User: The target is a FlgN family protein from Desulfonatronospira. Its largely helical site mixes greasy side chains with charged and amide groups. How can a minibinder cover the former without burying the latter unpaired?

Target sequence: MKDGPACLDIALELGREELTHLQEANLDEAERLSLKRKDVMDRAFAAPPVQEKDEFLEKLDRLQNLQNRITASARELHATLSQELKKIRTENKRFTGYRKASTVTPMFNAKLHKKG

Starting binder: MIIRILKKILKWLEEIEDEDDDDDDYDYAQVTFLLRLLYAIIRYAQRYYGDGYKKFKKEYEKIAKEPPSKKDLRKELMRLAEELLEEIEKAQ

This is the structural model for those sequences.
């Protein structure tokens, strides 16, 4: 089983890839990576605290910064797509899939913590 | 450093708007990410600073058991993070 810092390295890599796909408007791949990153993060946060806490905490700090960039990029893309859809007035091109994948899972729900 | 991460959590929570009516789920995703991050910080504080921080884990678990609306969750997280930061800063 990978330790917490190793899981954070994986989460950071997944997040950097996710950001690239968001910048390229590749929403399906960004959504896939976001779900994987969430799962890896949950594993990192469930792992026992490591002896060298500074390594883990430094990676958390980097992950925090990366999350901010991902959220900003996703919000900007959604605004751009929404504006273009209003201009064309096409019926069903929506950013709904990515937003729901990002927000629908209450990961810190009591039921999830009991399993975890 | 735990203090630096906590201050960033508070800054982000302050920058998130409380409005629900524009249906922007990205703010809720951001708050739930910060909730997970705060949990990790509480676990580390308890492990490395002692059982005096166990109360923060209990408060976290109450929030996670019955998560409130986005607006209320943001406010509860700000309160919890502020209290934890104050406790850590007092111990220095």
């Amino acid at each position: 089983m990978k330790d917490g810092p190793a899981c954070l390295d994986i989460a950071l890599e997944l997040g950097r890839e996710e950001l690239t796909h968001l910048q390229e408007a590749n929403l399906d791949e960004a959504e896939r990576l976001s779900l994987k990153r969430k799962d890896v993060m949950d594993r990192a946060f469930a792992a026992p605290p490591v002896q060298e806490k500074d390594e883990f905490l430094e990676k958390l700090d980097r992950l925090q910064n990366l999350q901010n960039r991902i959220t900003a990029s996703a919000r900007e893309l959604h605004a751009t797509l929404s504006q273009e859809l209003k201009k064309i007035r096409t019926e069903n091109k929506r950013f709904t899939g990515y937003r729901k994948a990002s927000t629908v899972t209450p990961m810190f729900n009591a039921k999830l913590h009991k399993k975890g | 450093m735990i203090i630096r991460i906590l201050k960033k959590i508070l800054k982000w929570l302050e920058e998130i708007e409380d409005e629900d009516d524009d249906d922007d789920d990205y703010d809720y995703a951001q708050v739930t990410f910060l909730l997970r991050l705060l949990y990790a910080i509480i676990r580390y504080a308890q492990r490395y600073y002692g059982d005096g921080y166990k109360k923060f884990k209990k408060e976290y678990e109450k929030i996670a058991k019955e998560p409130p609306s986005k607006k209320d969750l943001r406010k509860e997280l700000m309160r919890l993070a502020e209290e934890l930061l104050e406790e850590i800063e007092k111990a220095q």

Expert: All structures and outcomes here are computed, with nothing measured experimentally. Initially, the binder's second helix lays Y26, F33, L37, A40 and Y44 along the target, with its first helix alongside. Salt bridges reach target D42, E58, D61 and R75.

User: Does the binder attach better after R4L and Y44L?

Expert: No, it is predicted to attach less well. In the first helix, binder L4 trades salt bridges with target E58 and D61 for contact with L57. Binder L44 only grazes target F45, losing tyrosine's contacts with P49, V50, K53 and F56. The binding orientation also differs, and neither change can be blamed alone.

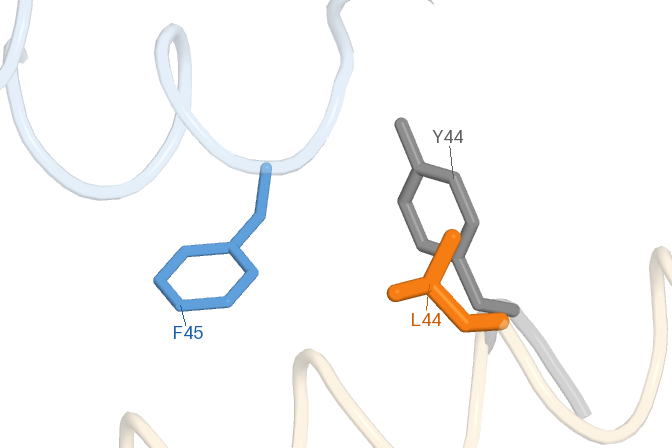
Y44L near target F45, with the old binder overlaid on the new pose; old side chains are gray, new ones orange and target residues blue. Each close-up shows one of several predicted models, with close polar atoms joined by dashes; the description keeps to bonds found in a majority of the models.

User: Is the Y26D mutant a better binder than the starting design?

Expert: No, it is a far poorer binder in the prediction. Binder Y26 rests against target A74, H78 and F95, whereas the mutant cannot be placed reliably. A short, charged side chain probably suits that partly nonpolar patch badly.

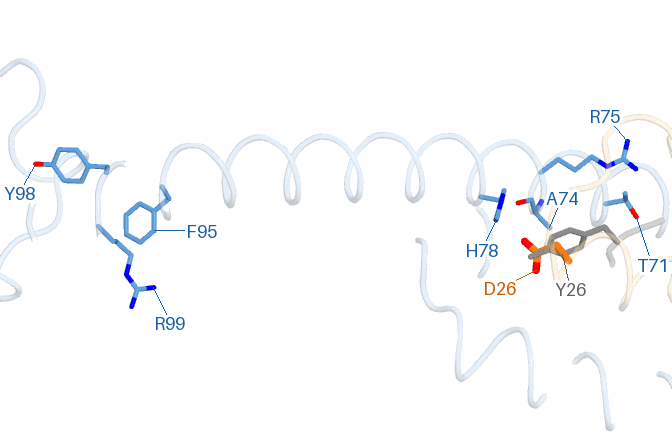
Y26D with target A74, R75, H78 and F95.

User: Are Y26L and F33A likely to reinforce the interaction?

Expert: No, they are expected to undermine it. Binder L26 touches target R75 and H78. Binder A33 keeps target Q67 but loses M41, L63 and Q64, plausibly leaving a hollow where the ring sits.

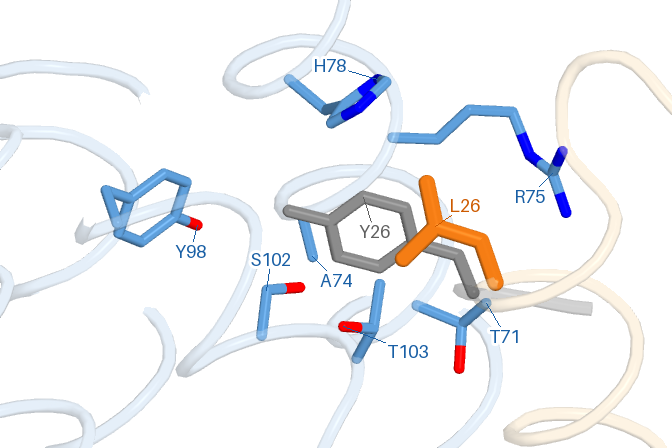
Y26L with target A74, R75 and H78.

User: Does it attach better with F33Y and Y49F?

Expert: No, predicted attachment is far weaker, with no dependable placement. Binder F33's snug surroundings may not accept a hydroxyl, while Y49, further along that helix, only brushes target K53. Their effects are not separated.

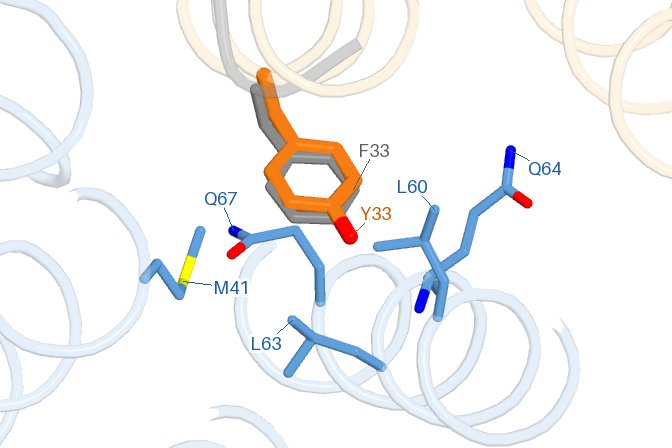
F33Y among target M41, L60, L63, Q64 and Q67.

User: Does Y26L alone make a better binder?

Expert: Yes, it is predicted to, and it becomes the best design so far. Binder L26 lies against target A74 and R75, giving up H78 and F95, while binder Q30 gains hydrogen bonds to target Q67 and N68. Compact leucine may let the helix settle better. This also implicates F33A in the earlier paired loss.

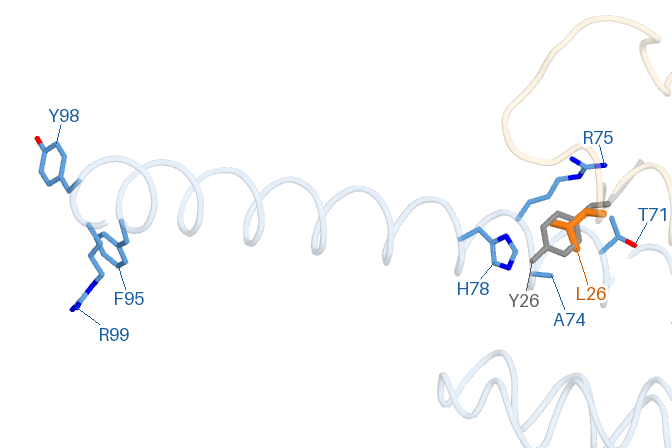
Y26L beside target A74, R75, H78 and F95.

User: Is adding F33H likely to reinforce the interaction?

Expert: No, it is expected to undermine it severely. Binder F33 nestles among target M41, L63, Q64 and Q67, but histidine yields no trustworthy arrangement. With the alanine and tyrosine mutants, this suggests a need for nonpolar bulk.

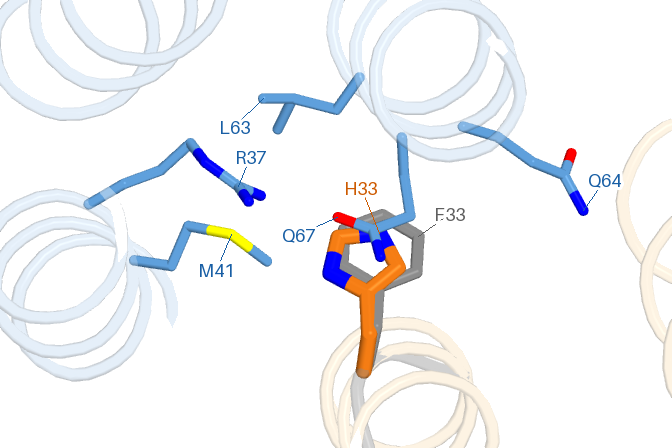
F33H overlaid on the earlier pose, with target M41, L63, Q64 and Q67.

User: Does it attach better after R47K?

Expert: No, predicted attachment is about as before, so arginine stays. Late in the binder's second helix, lysine still touches target P49 but loses the hydrogen bond to its backbone, which apparently matters little.

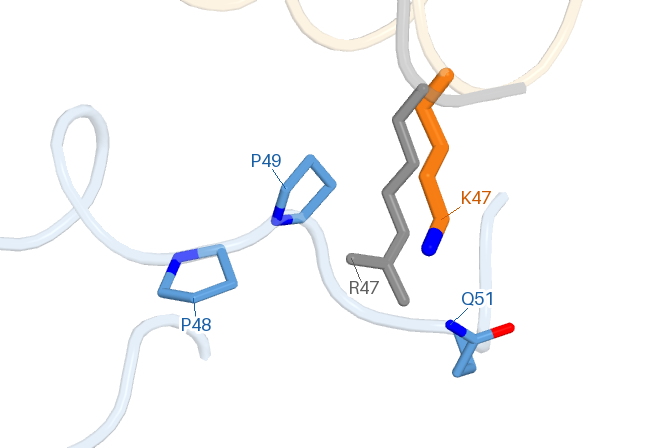
R47K near target P48, P49 and Q51.

User: Do K8F and R43Q make a better binder?

Expert: No, the mutant is modelled as far poorer, and its position is uncertain. Binder K8 pairs with target D61 and hydrogen-bonds to N65, while binder R43 bonds to the backbone of target F45 and A46. Phenylalanine cannot make such bonds and glutamine has less reach, so either could be responsible.

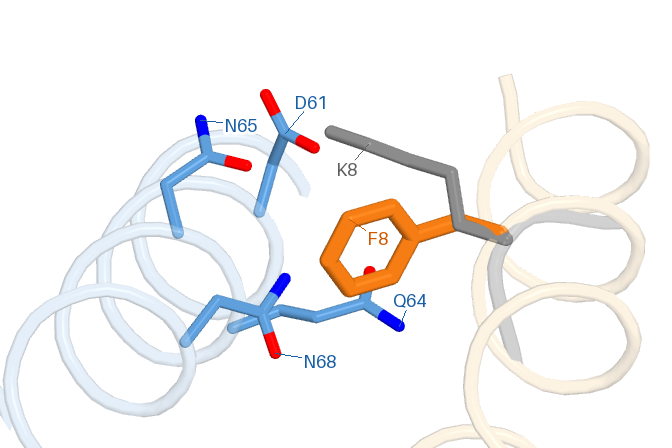
K8F overlaid on the earlier pose, with target D61, Q64 and N65.

User: Are D23E and Y44M likely to reinforce the interaction?

Expert: No, they are predicted to weaken it greatly. Binder loop position 23 has no lasting contact either way. Binder Y44 covers target K53, F56 and L57, whereas methionine finds no stable partner and the binder shifts. Losing the ring is the likelier cause, though it is not isolated.

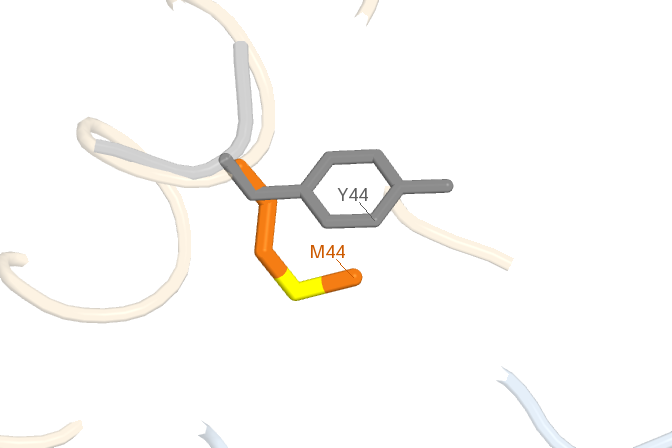
Y44M, with the old binder overlaid on the new pose and no target residue near enough to draw.

User: Does it attach better after W12Q?

Expert: Yes, it is predicted to attach better, and the change is kept. In the binder's first helix, W12 leans on target N68, while Q12 hydrogen-bonds to both Q64 and N68. An amide can donate and accept hydrogen bonds, which probably suits these amide neighbours.

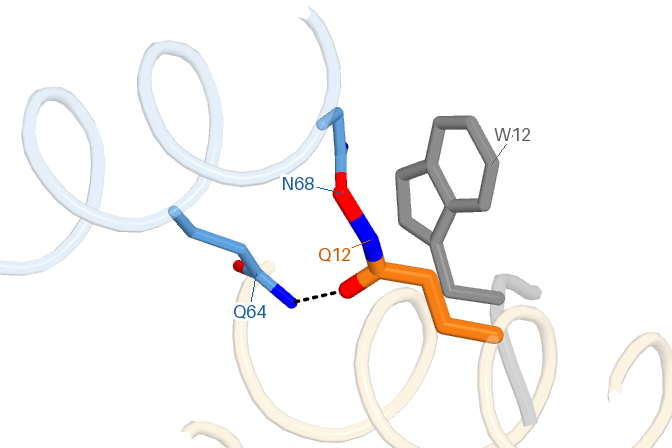
W12Q with target Q64 and N68.

User: Is the mutant with R36H and R47I better than the best design so far?

Expert: No, it is computed to be a poorer binder. Midway along the second helix, binder H36 replaces arginine's salt bridge to target D42 with a hydrogen bond, retaining F45 but losing K38 and M41. Binder I47 touches target P49 without bonding to its backbone. Since lysine loses that bond harmlessly, R36H seems the likelier cause.

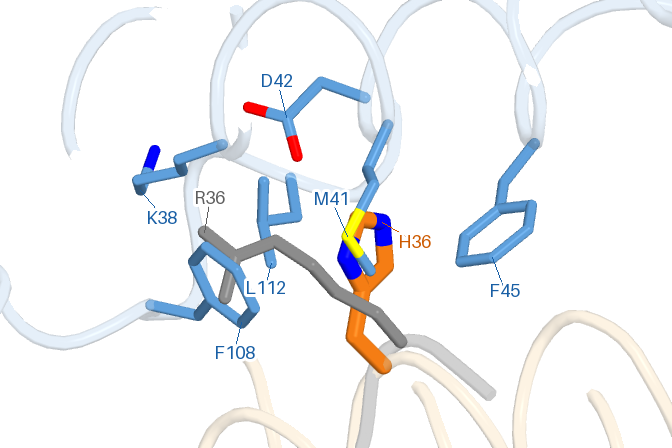
R36H with target K38, M41, D42 and F45.

User: Is E19Y likely to reinforce the interaction?

Expert: No, it is expected to leave it much as it is, so E19 stays. Neither side chain at this binder loop position engages the target consistently.

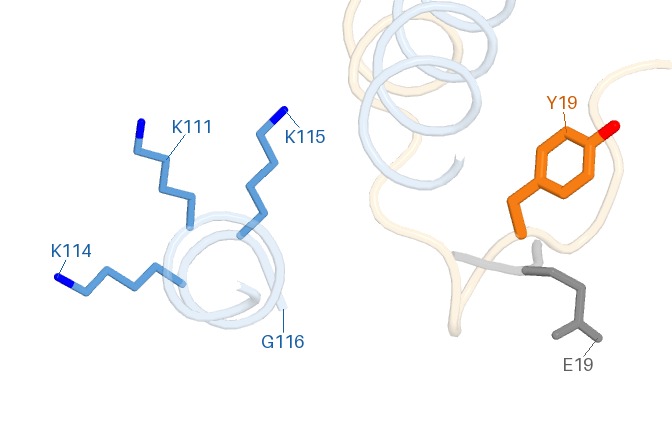
E19Y with target K111, K114, K115 and G116.

User: Does it attach better with I2L and D23M?

Expert: Yes, predicted attachment improves, and both carry forward. Binder L2 touches target L57, as isoleucine does. Binder M23 gives up aspartate's contacts with target R75 and H78, while neighbouring binder D24 gains a salt bridge to R75. The loop may present its charge better, but neither change earns separate credit.

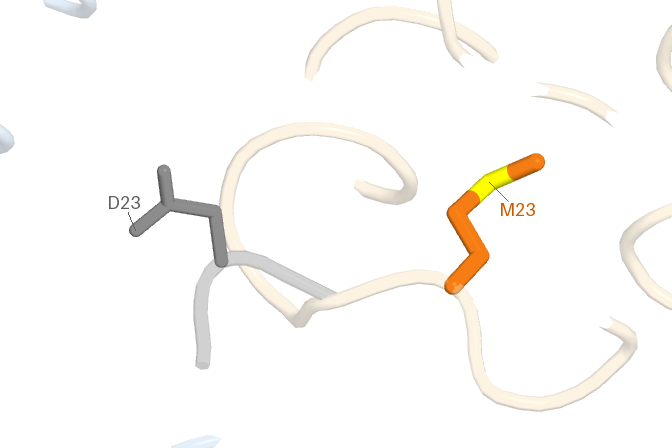
D23M, with the old binder overlaid on the new pose and no target residue near enough to draw.

User: Do D24E and R36H make a better binder?

Expert: No, a far poorer one is predicted. Binder E24 loses the salt bridge to target R75 despite keeping its charge. Binder H36 touches target F45 instead of K38, M41 and D42. Losing charge pairing at both places plausibly explains the drop.

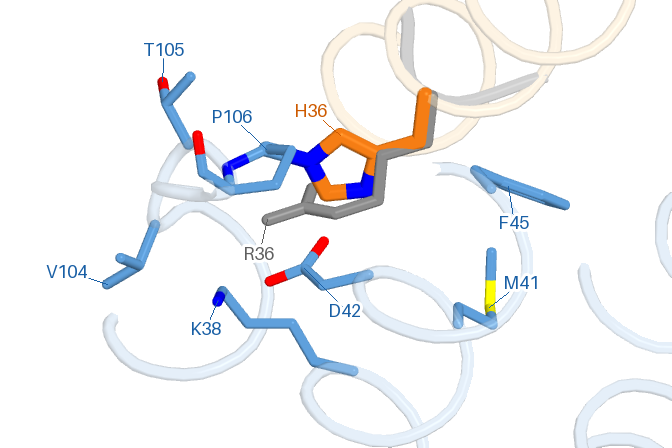
R36H with target K38, M41, D42 and F45, the old binder overlaid on the new pose.

User: Are Y39H and A40G likely to reinforce the interaction?

Expert: Yes, they are expected to, and both are kept. In the second helix, binder H39 preserves tyrosine's contact with target F45 and adds a hydrogen bond to its backbone. Binder G40 only skims target F45, F56 and L60, which alanine presses against, while binder R43 gains contact with target F45, A47 and P48. Smaller side chains may allow a closer approach, though their contributions are not separated.

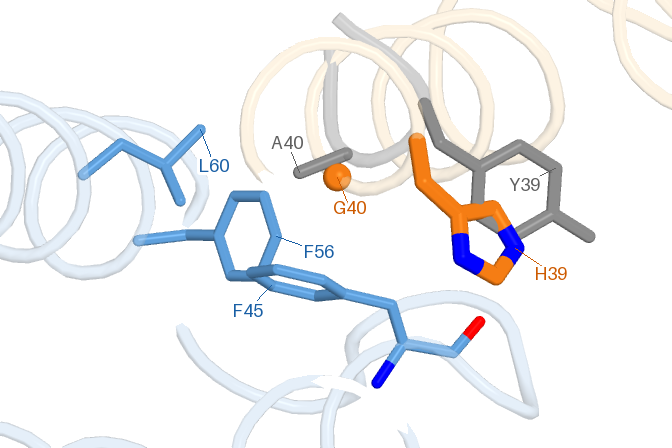
A40G and Y39H with target F45, F56 and L60.

User: Does it attach better after L37M?

Expert: No, it is predicted to attach about as before, so leucine stays. Both side chains reach from the second helix to target L60 and Q64, suggesting that either supplies enough nonpolar surface.

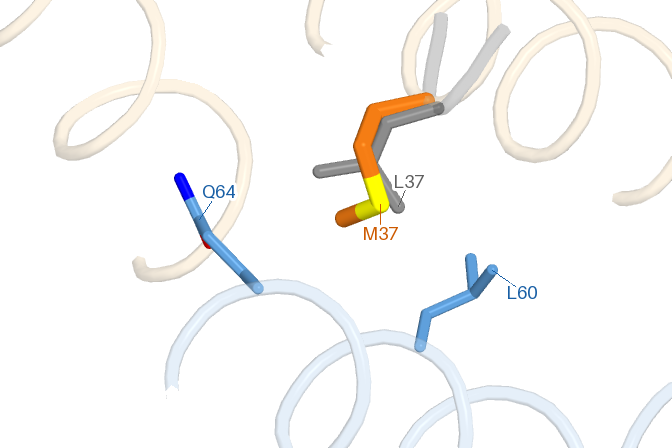
L37M with target L60 and Q64.

User: Which design is best overall?

Expert: The one carrying I2L, W12Q, D23M, Y26L, Y39H and A40G. It is predicted to bind far better than the start, with a confidently modelled interface.

Final sequence: MLIRILKKILKQLEEIEDEDDDMDDLDYAQVTFLLRLLHGIIRYAQRYYGDGYKKFKKEYEKIAKEPPSKKDLRKELMRLAEELLEEIEKAQ

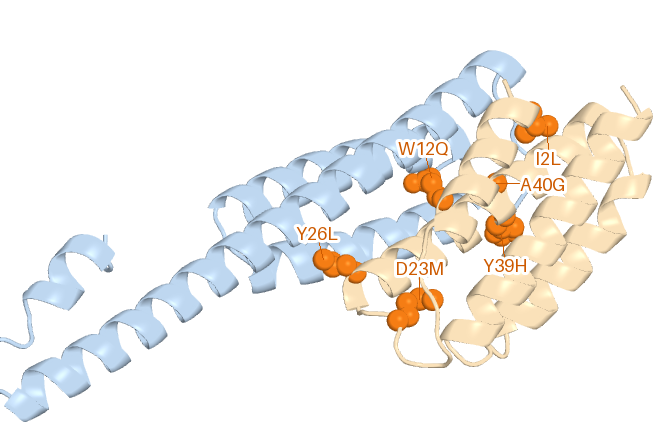
The final complex, with the target pale blue, the binder pale orange and side chains that differ from the start as orange spheres.

User: What does this target want from a binder?

Expert: The predictions favor a largely nonpolar face on the binder's second helix: leucine at 26 against target A74 and R75, phenylalanine at 33 against target M41 and L63, leucine or methionine at 37 against target L60, and probably tyrosine at 44 over target K53, F56 and L57.

Around that face, they favor matched polar groups, most clearly binder Q12 with target Q64 and N68. The best design also pairs binder R4 with target D61, binder K8 with target N65, binder R36 with target D42, and binder D24 and D27 with target R75. Binder Q30 bonds to target Q67, N68 and T71, while binder H39 and R43 reach the backbone around target F45. Histidine at 39 is supported only together with glycine at 40.

They disfavor aspartate at binder position 26 and histidine at 33. Less certainly, because the evidence comes from paired changes, they argue against shrinking F33 or giving it a hydroxyl, removing the ring at 44, and breaking the surrounding salt bridges.